Designing a minibinder against PqqD

The surface covered by this binder was mostly a stretch of exposed beta strands, with an adjoining patch of helix, on coenzyme PQQ synthesis protein D (PqqD) from Bacillales. Every structure and effect described here came from a computational prediction, and none was measured.

Target sequence: MNILGADIIMKQFIRKSDYETTHSDDELIVLNTDESTVTKLNEQGGYCWSLLGEVQTVESLSKAIQQKYGSDTINKKSNIEVFLLKLMEYGLIKNVV

Starting binder, 90 residues: EEDEEDDYARLELYYELDGVEREKTARFDLNVGMQRYRIRIRSLEPYDGYVEVKLRLIDKNGNSMTKTFRLSVEYPDSPDINLEEIELIL

Here is the predicted structure of the unmutated complex.
């Protein structure tokens, strides 16, 4: 599987498991007891995480962010690509198929 | 540990191992979109089981929340808590 390059914009992603989560203010804490890790996501990352309970793409997440937060400076597709790559590296999401 | 304490949420971990209560602390940088800690609970003797861990998160205003979960104990020496900080801008 190639997760480093141009293919991520076309890929479909979903949460790898139903990880336990908790909130602090607007931030989300994801607990991965299989890997013994705690991951903090900011508000927008937490929103994307909630959507990843269903299959998502870079485009579907980008549209959802725009709809919820309006036009802002940090909802570019490249930022969403990096976010998804990091979640893949952390073992929290998987590529569908 | 810095003048920028207003930019951190505090993470506290409480657990009991071998009848001794223990605490570990770390910070989440609020200017970073994603951060991860790996938690390793080390035993100096063979141990086959889980430890209940109480996680307490304290925001910059002092409000706190607690979550409890279970972790397996690592009996061989392993690295302590690992911090991987990655800024994510959505």

The binder's third strand paired with the target's S36 to K40 strand through backbone hydrogen bonds. At one end, binder M34 reached the target helix around F83 and Y90, while the fourth and fifth binder strands covered the target's sheet around I29 and L31. Each mutant was made from the best design at that point, which I call the parent sequence, and compared with it. Mutations always refer to the binder.

Bottom line on F28Y/Q35I/M65Q: much poorer predicted binding. Binder F28 had rested against target I29, V38 and K40, binder Q35 had paired with the K40 backbone, and binder M65 had covered target H23 and S24. The mutant could not be placed reliably, so its contacts were unknown. Burying a new hydroxyl at position 28 was one possible cost.

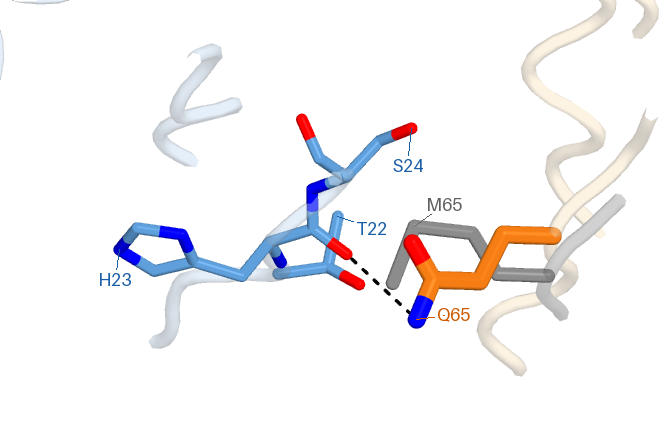
M65Q is shown with the old side chain in gray, the new one in orange, and target T22, H23 and S24 in blue. These views use one predicted model apiece and draw its polar contacts as dashes; the text follows the consensus of the predictions, so the two can differ.

L55V/L57N was predicted to weaken affinity sharply. These fourth-strand leucines had touched target V38 (from position 55) and target S24 and I29 (from 57). No dependable bound arrangement emerged. Shortening one leucine and making the other polar may have undermined the hydrophobic layer between the proteins.

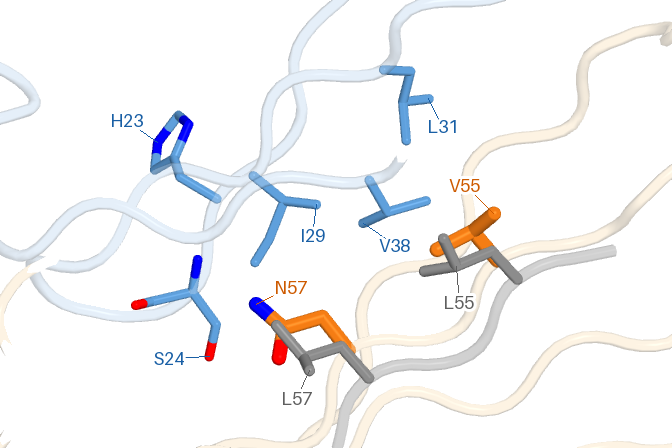
L55V and L57N are shown near target S24, I29, L31 and V38.

With M34L/R36M, the modelled hold on the target was looser. Leucine at 34 still met target L41, F83, K86 and Y90 but lost T39 and L87, while methionine at 36 kept the arginine's partners, target T37, T39 and Y90. That suggested a poorer fit for leucine, although removing the arginine's charge could also have mattered.

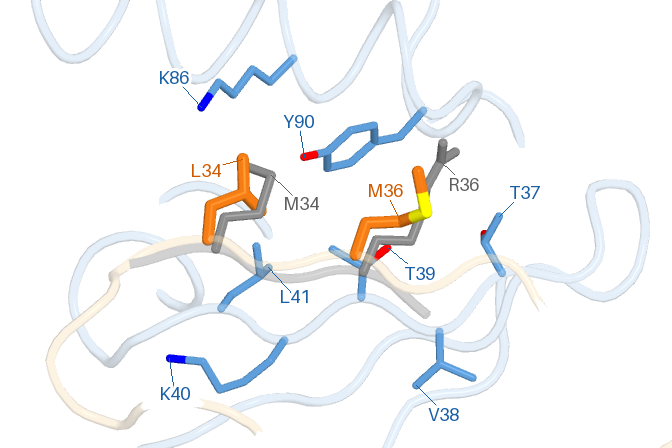
M34L and R36M are shown with target T37, T39, L41, K86 and Y90.

For L30I/R36Q/E84L, the upshot was essentially unchanged predicted binding. Glutamine at 36 kept the arginine's packing and added hydrogen bonds to target T39 and the Y90 backbone, while binder M34 lost contact with target T39. Binder position 30 still only grazed the target, and 84 had no stable contact. New hydrogen bonds often gain little because they replace bonds to water. The parent sequence was kept.

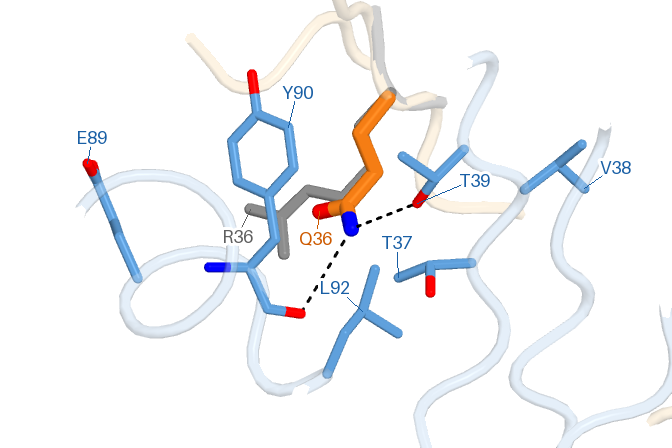
R36Q is shown beside target T37, T39, E89 and Y90.

A9T/M34I/M65S improved predicted affinity and became the parent sequence. Threonine at 9, on the first strand, formed a hydrogen bond to target E27 where alanine had made no lasting contact. Isoleucine at 34 kept all of methionine's partners, including target T39 and L87, which leucine had missed. Serine at 65 traded packing on target H23 and S24 for a hydrogen bond to the H23 backbone, and binder L55 eased away from target V38. Any of the three mutations could have supplied the gain.

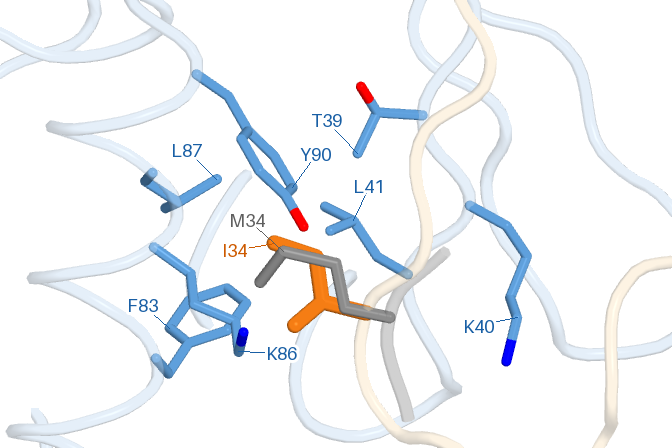
M34I is shown among target T39, L41, F83, K86, L87 and Y90.

The next change was D29A/K67R/F69R, and the computed hold was far looser. Binder D29 had made a backbone hydrogen bond to target K40. On the fifth strand, binder K67 had lain across target T22 and L31 and formed a salt bridge with E20, while binder F69 had covered target L31 and T33. The mutant's placement was too uncertain to read, but bulky, charged arginine tips plausibly suited the surface around target L31 poorly.

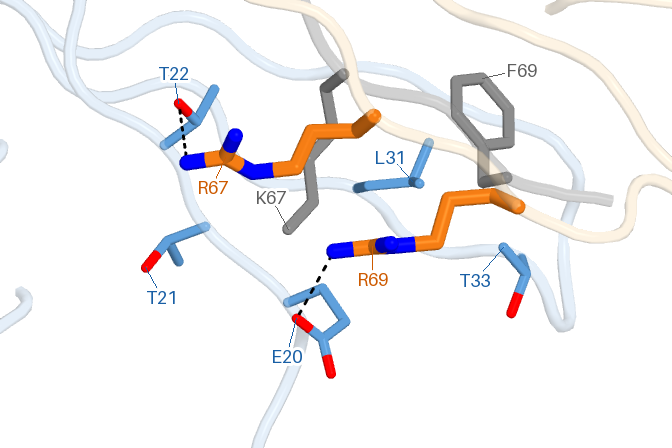
K67R and F69R are shown with target E20, T22, L31 and T33.

Bottom line on Q35N/L55M: predicted binding fell steeply, again without a trustworthy model of the complex. Binder Q35 had paired with the target K40 backbone, and binder L55 had only brushed target V38. Asparagine favors strands less than glutamine does and may have disturbed the pairing, though methionine could also have upset the binder's own packing.

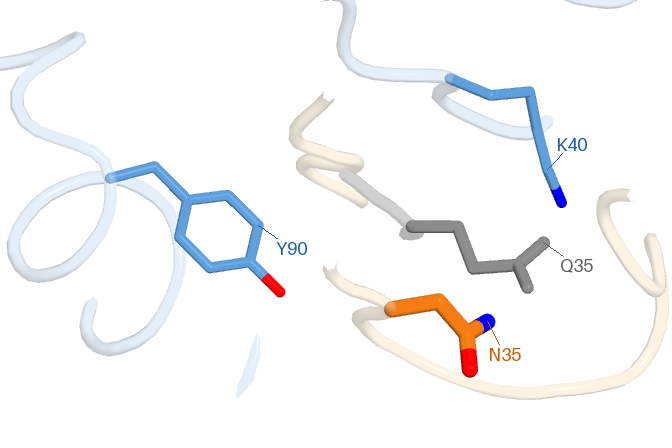
Q35N is shown near target K40 and Y90, with the mutant laid onto the parent's pose.

T9S/L30K weakened predicted affinity. Serine at 9 kept the hydrogen bond to target E27, but lysine in the loop at 30 lost leucine's packing against that glutamate and formed no stable salt bridge in return. Binder L11 gained contact with target V38. The lost packing or the missing threonine methyl might have been responsible.

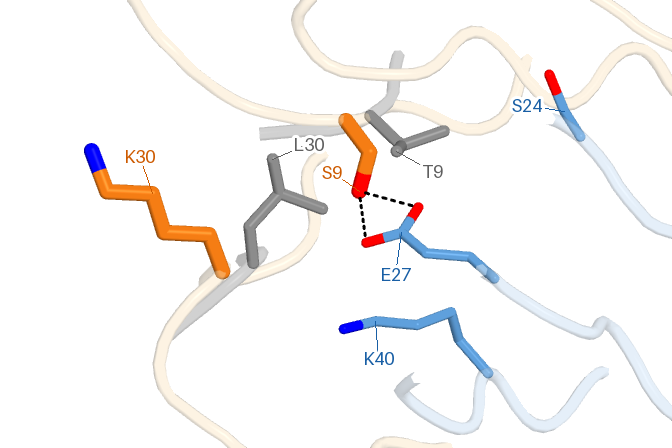
T9S and L30K are shown with target S24, E27 and K40.

After V32Y/R36V, the expected hold was looser. Tyrosine at 32 preserved the loop's backbone hydrogen bond to target K40, and valine at 36 kept target T37 and Y90 while adding T39. Farther away, binder S65 lost its bond to the target H23 backbone. The contacts at the mutated sites did not explain the decline.

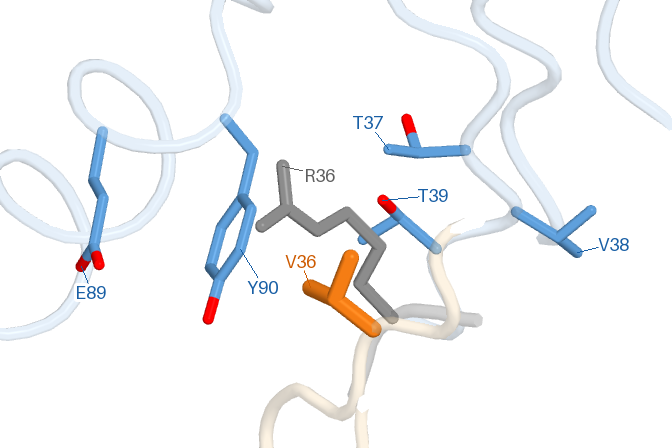
R36V is shown beside target T37, T39 and Y90.

The verdict on L57V/I81P was improved predicted binding, and both mutations were carried forward. Valine at 57 stayed on target I29 but let go of S24. Nearby, binder K60 gained a salt bridge with target D25, and binder S65 gained a hydrogen bond to target T22. Loop position 81 had no persistent target contact before or after. The smaller, strand-favoring valine may have let the sheet settle, or proline may have stiffened the loop.

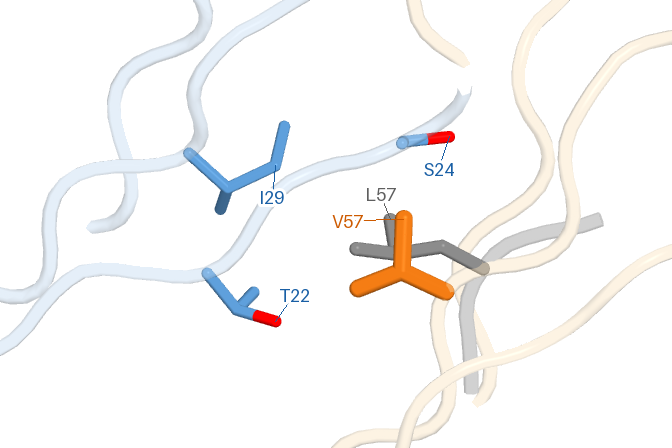
L57V is shown with target T22, S24 and I29.

Q35Y/V73A greatly weakened computed affinity. Tyrosine at 35 retained the backbone pairing with target K40 and added side-chain packing there, while loop position 73 remained without a steady partner. Binder K67, however, lost its salt bridge to target E20 and its packing on T22. A local gain may have come at the expense of the fit elsewhere.

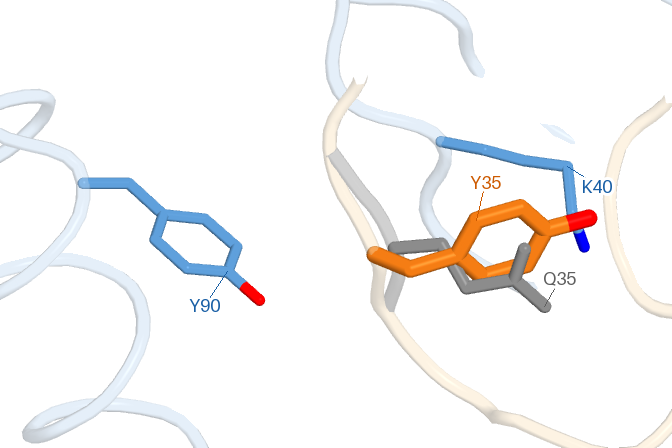
Q35Y is shown next to target K40 and Y90.

L30E/Y37I loosened the modelled hold on the target. Glutamate at 30 gave up leucine's light touch on target E27 and K40, while isoleucine at 37 kept the backbone pairing with target V38. Binder L11 and D59 gained packing, but binder K60 lost its salt bridge to target D25, and binder S65 its bond to target H23. Repulsion from target E27 or the loss of the aromatic ring could have shifted the fit.

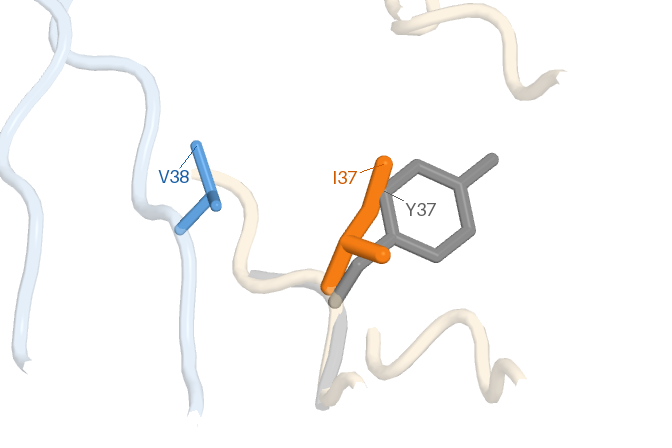
Y37I is shown beside target V38.

The result for F28I/L55V was much poorer predicted binding. Binder F28 had spanned target I29, V38, T39 and K40, whereas isoleucine reached only K40, through packing and a backbone hydrogen bond. Valine at 55 lost leucine's faint contact with target L31 and V38. Despite some new packing elsewhere, binder V32, K60 and S65 each lost a polar link. Leaving the target's hydrophobic patch less well covered seemed the likeliest cause.

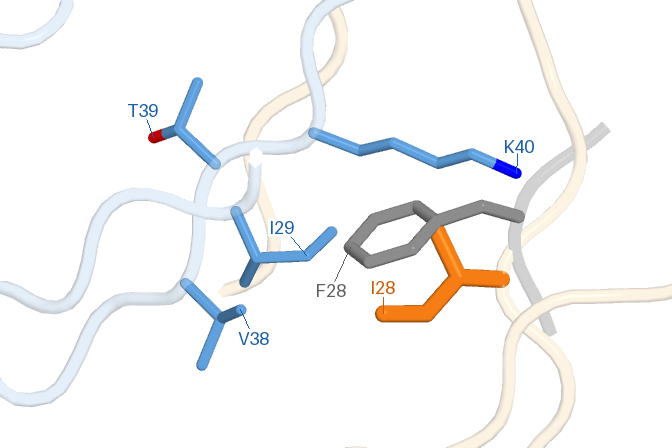
F28I is shown with target I29, V38, T39 and K40.

E2L/G33S/Q35Y weakened predicted affinity severely. Binder position 2 had no lasting contact either way, and positions 33 and 35 kept their backbone bonds to target N42 and K40, respectively. The contacts offered no explanation, though this was the second large loss involving Q35Y.

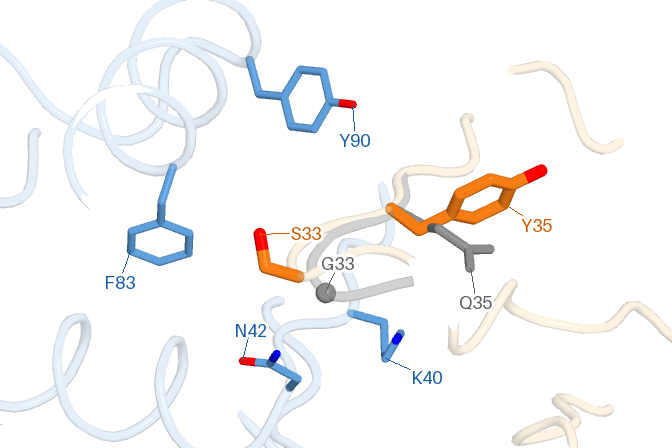
Q35Y and G33S are shown with target K40, N42, F83 and Y90.

With L30K/G33S/I58T, the computed hold was neither noticeably tighter nor looser, and the parent sequence stayed. Serine at 33 kept the backbone bond to target N42, binder positions 30 and 58 only skimmed the target, and binder K60 lost its salt bridge to target D25. Since G33S was tolerated here, Q35Y became a stronger suspect in the previous mutant. Tolerance of L30K likewise cast suspicion on T9S, although binder L30 had packed more closely in that earlier parent.

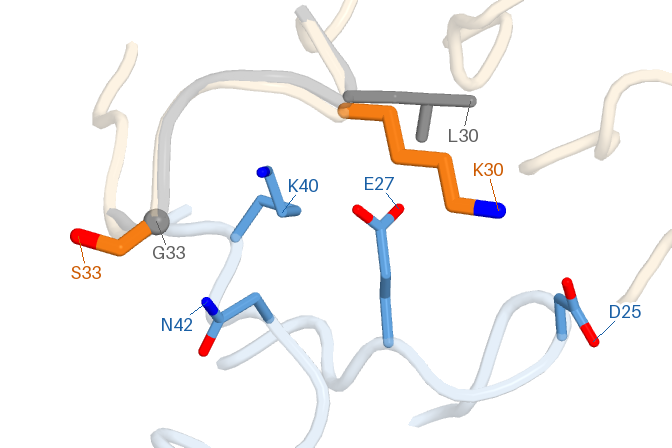
G33S and L30K are shown with target D25, E27, K40 and N42.

Bottom line on F28I/G33E/S65D: far poorer predicted binding. Isoleucine at 28 again reached only target K40. Glutamate at 33 kept its backbone bond and added packing against target N42 and F83, while aspartate at 65 bonded to target T22 but no longer to H23. Binder T9 also lost its bond to target E27. Both F28I mutants fared badly, which suggested that the ring mattered, though neither tested it alone.

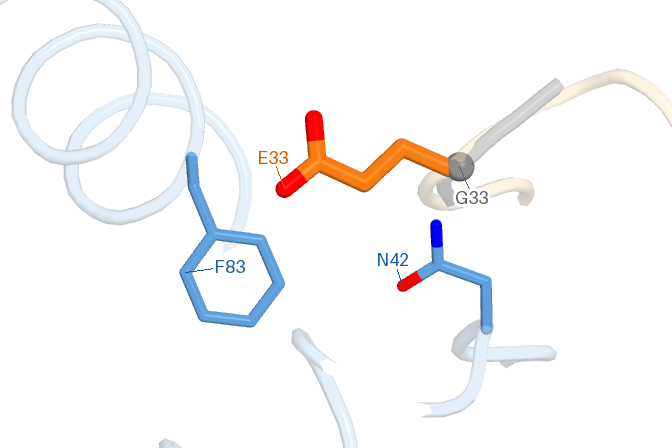
G33E is shown next to target N42 and F83.

V32W/D59H lowered expected affinity. Tryptophan at 32 lost the backbone hydrogen bond to target K40. Histidine at 59 removed a negative charge close to target D25, hydrogen bonded to target T22 and E27, and also lay against H23 and S24. Yet binder K60, S65 and K67 each lost a contact. The new interactions, including packing by binder T9, L11 and V57, apparently did not repay those losses.

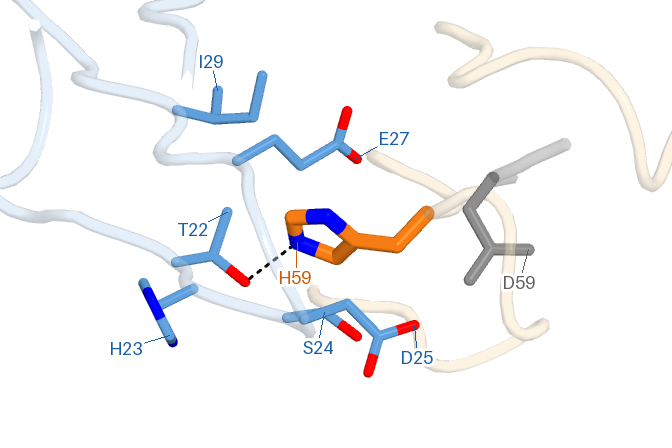
D59H is shown among target T22, H23, S24, D25 and E27.

The best design overall carried A9T/M34I/L57V/M65S/I81P. It was predicted to bind far better than the starting binder, and its interface was modelled with confidence.

Final sequence: EEDEEDDYTRLELYYELDGVEREKTARFDLNVGIQRYRIRIRSLEPYDGYVEVKLRVIDKNGNSSTKTFRLSVEYPDSPDPNLEEIELIL

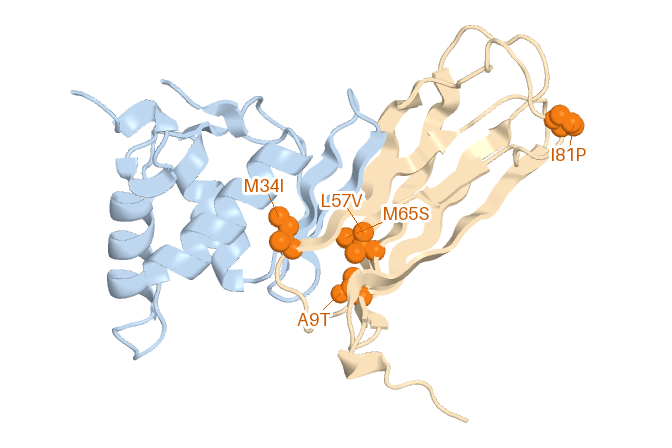
The final complex is shown with the target in pale blue, the binder in pale orange, and the side chains that differ from the start as orange spheres.

Against this target, the predictions favored a binder strand paired along target S36 to K40 through binder Q35, Y37 and I39, supported by backbone bonds from binder D29, V32 and G33. Around it they favored closely fitted hydrophobic side chains: phenylalanine at binder position 28 over target I29 and V38, isoleucine at 34 against the target helix, valine at 57 on target I29, and phenylalanine at 69 over target L31. At the acidic rim, the favored design had small hydroxyl residues and lysines, with binder T9 bonding to target E27, binder S65 to target T22 and H23, and binder K60 and K67 pairing with target D25 and E20.

The predictions disfavored every mutant that replaced binder F28, Q35 or L55, along with those carrying asparagine at 57, a hydrophobic residue at 36, a large aromatic at 32, or arginines at 67 and 69. Because mutations always came in groups, each of these preferences remained an inference. On the whole, the models favored preserving the strand pairing and hydrophobic cover over simply adding contacts.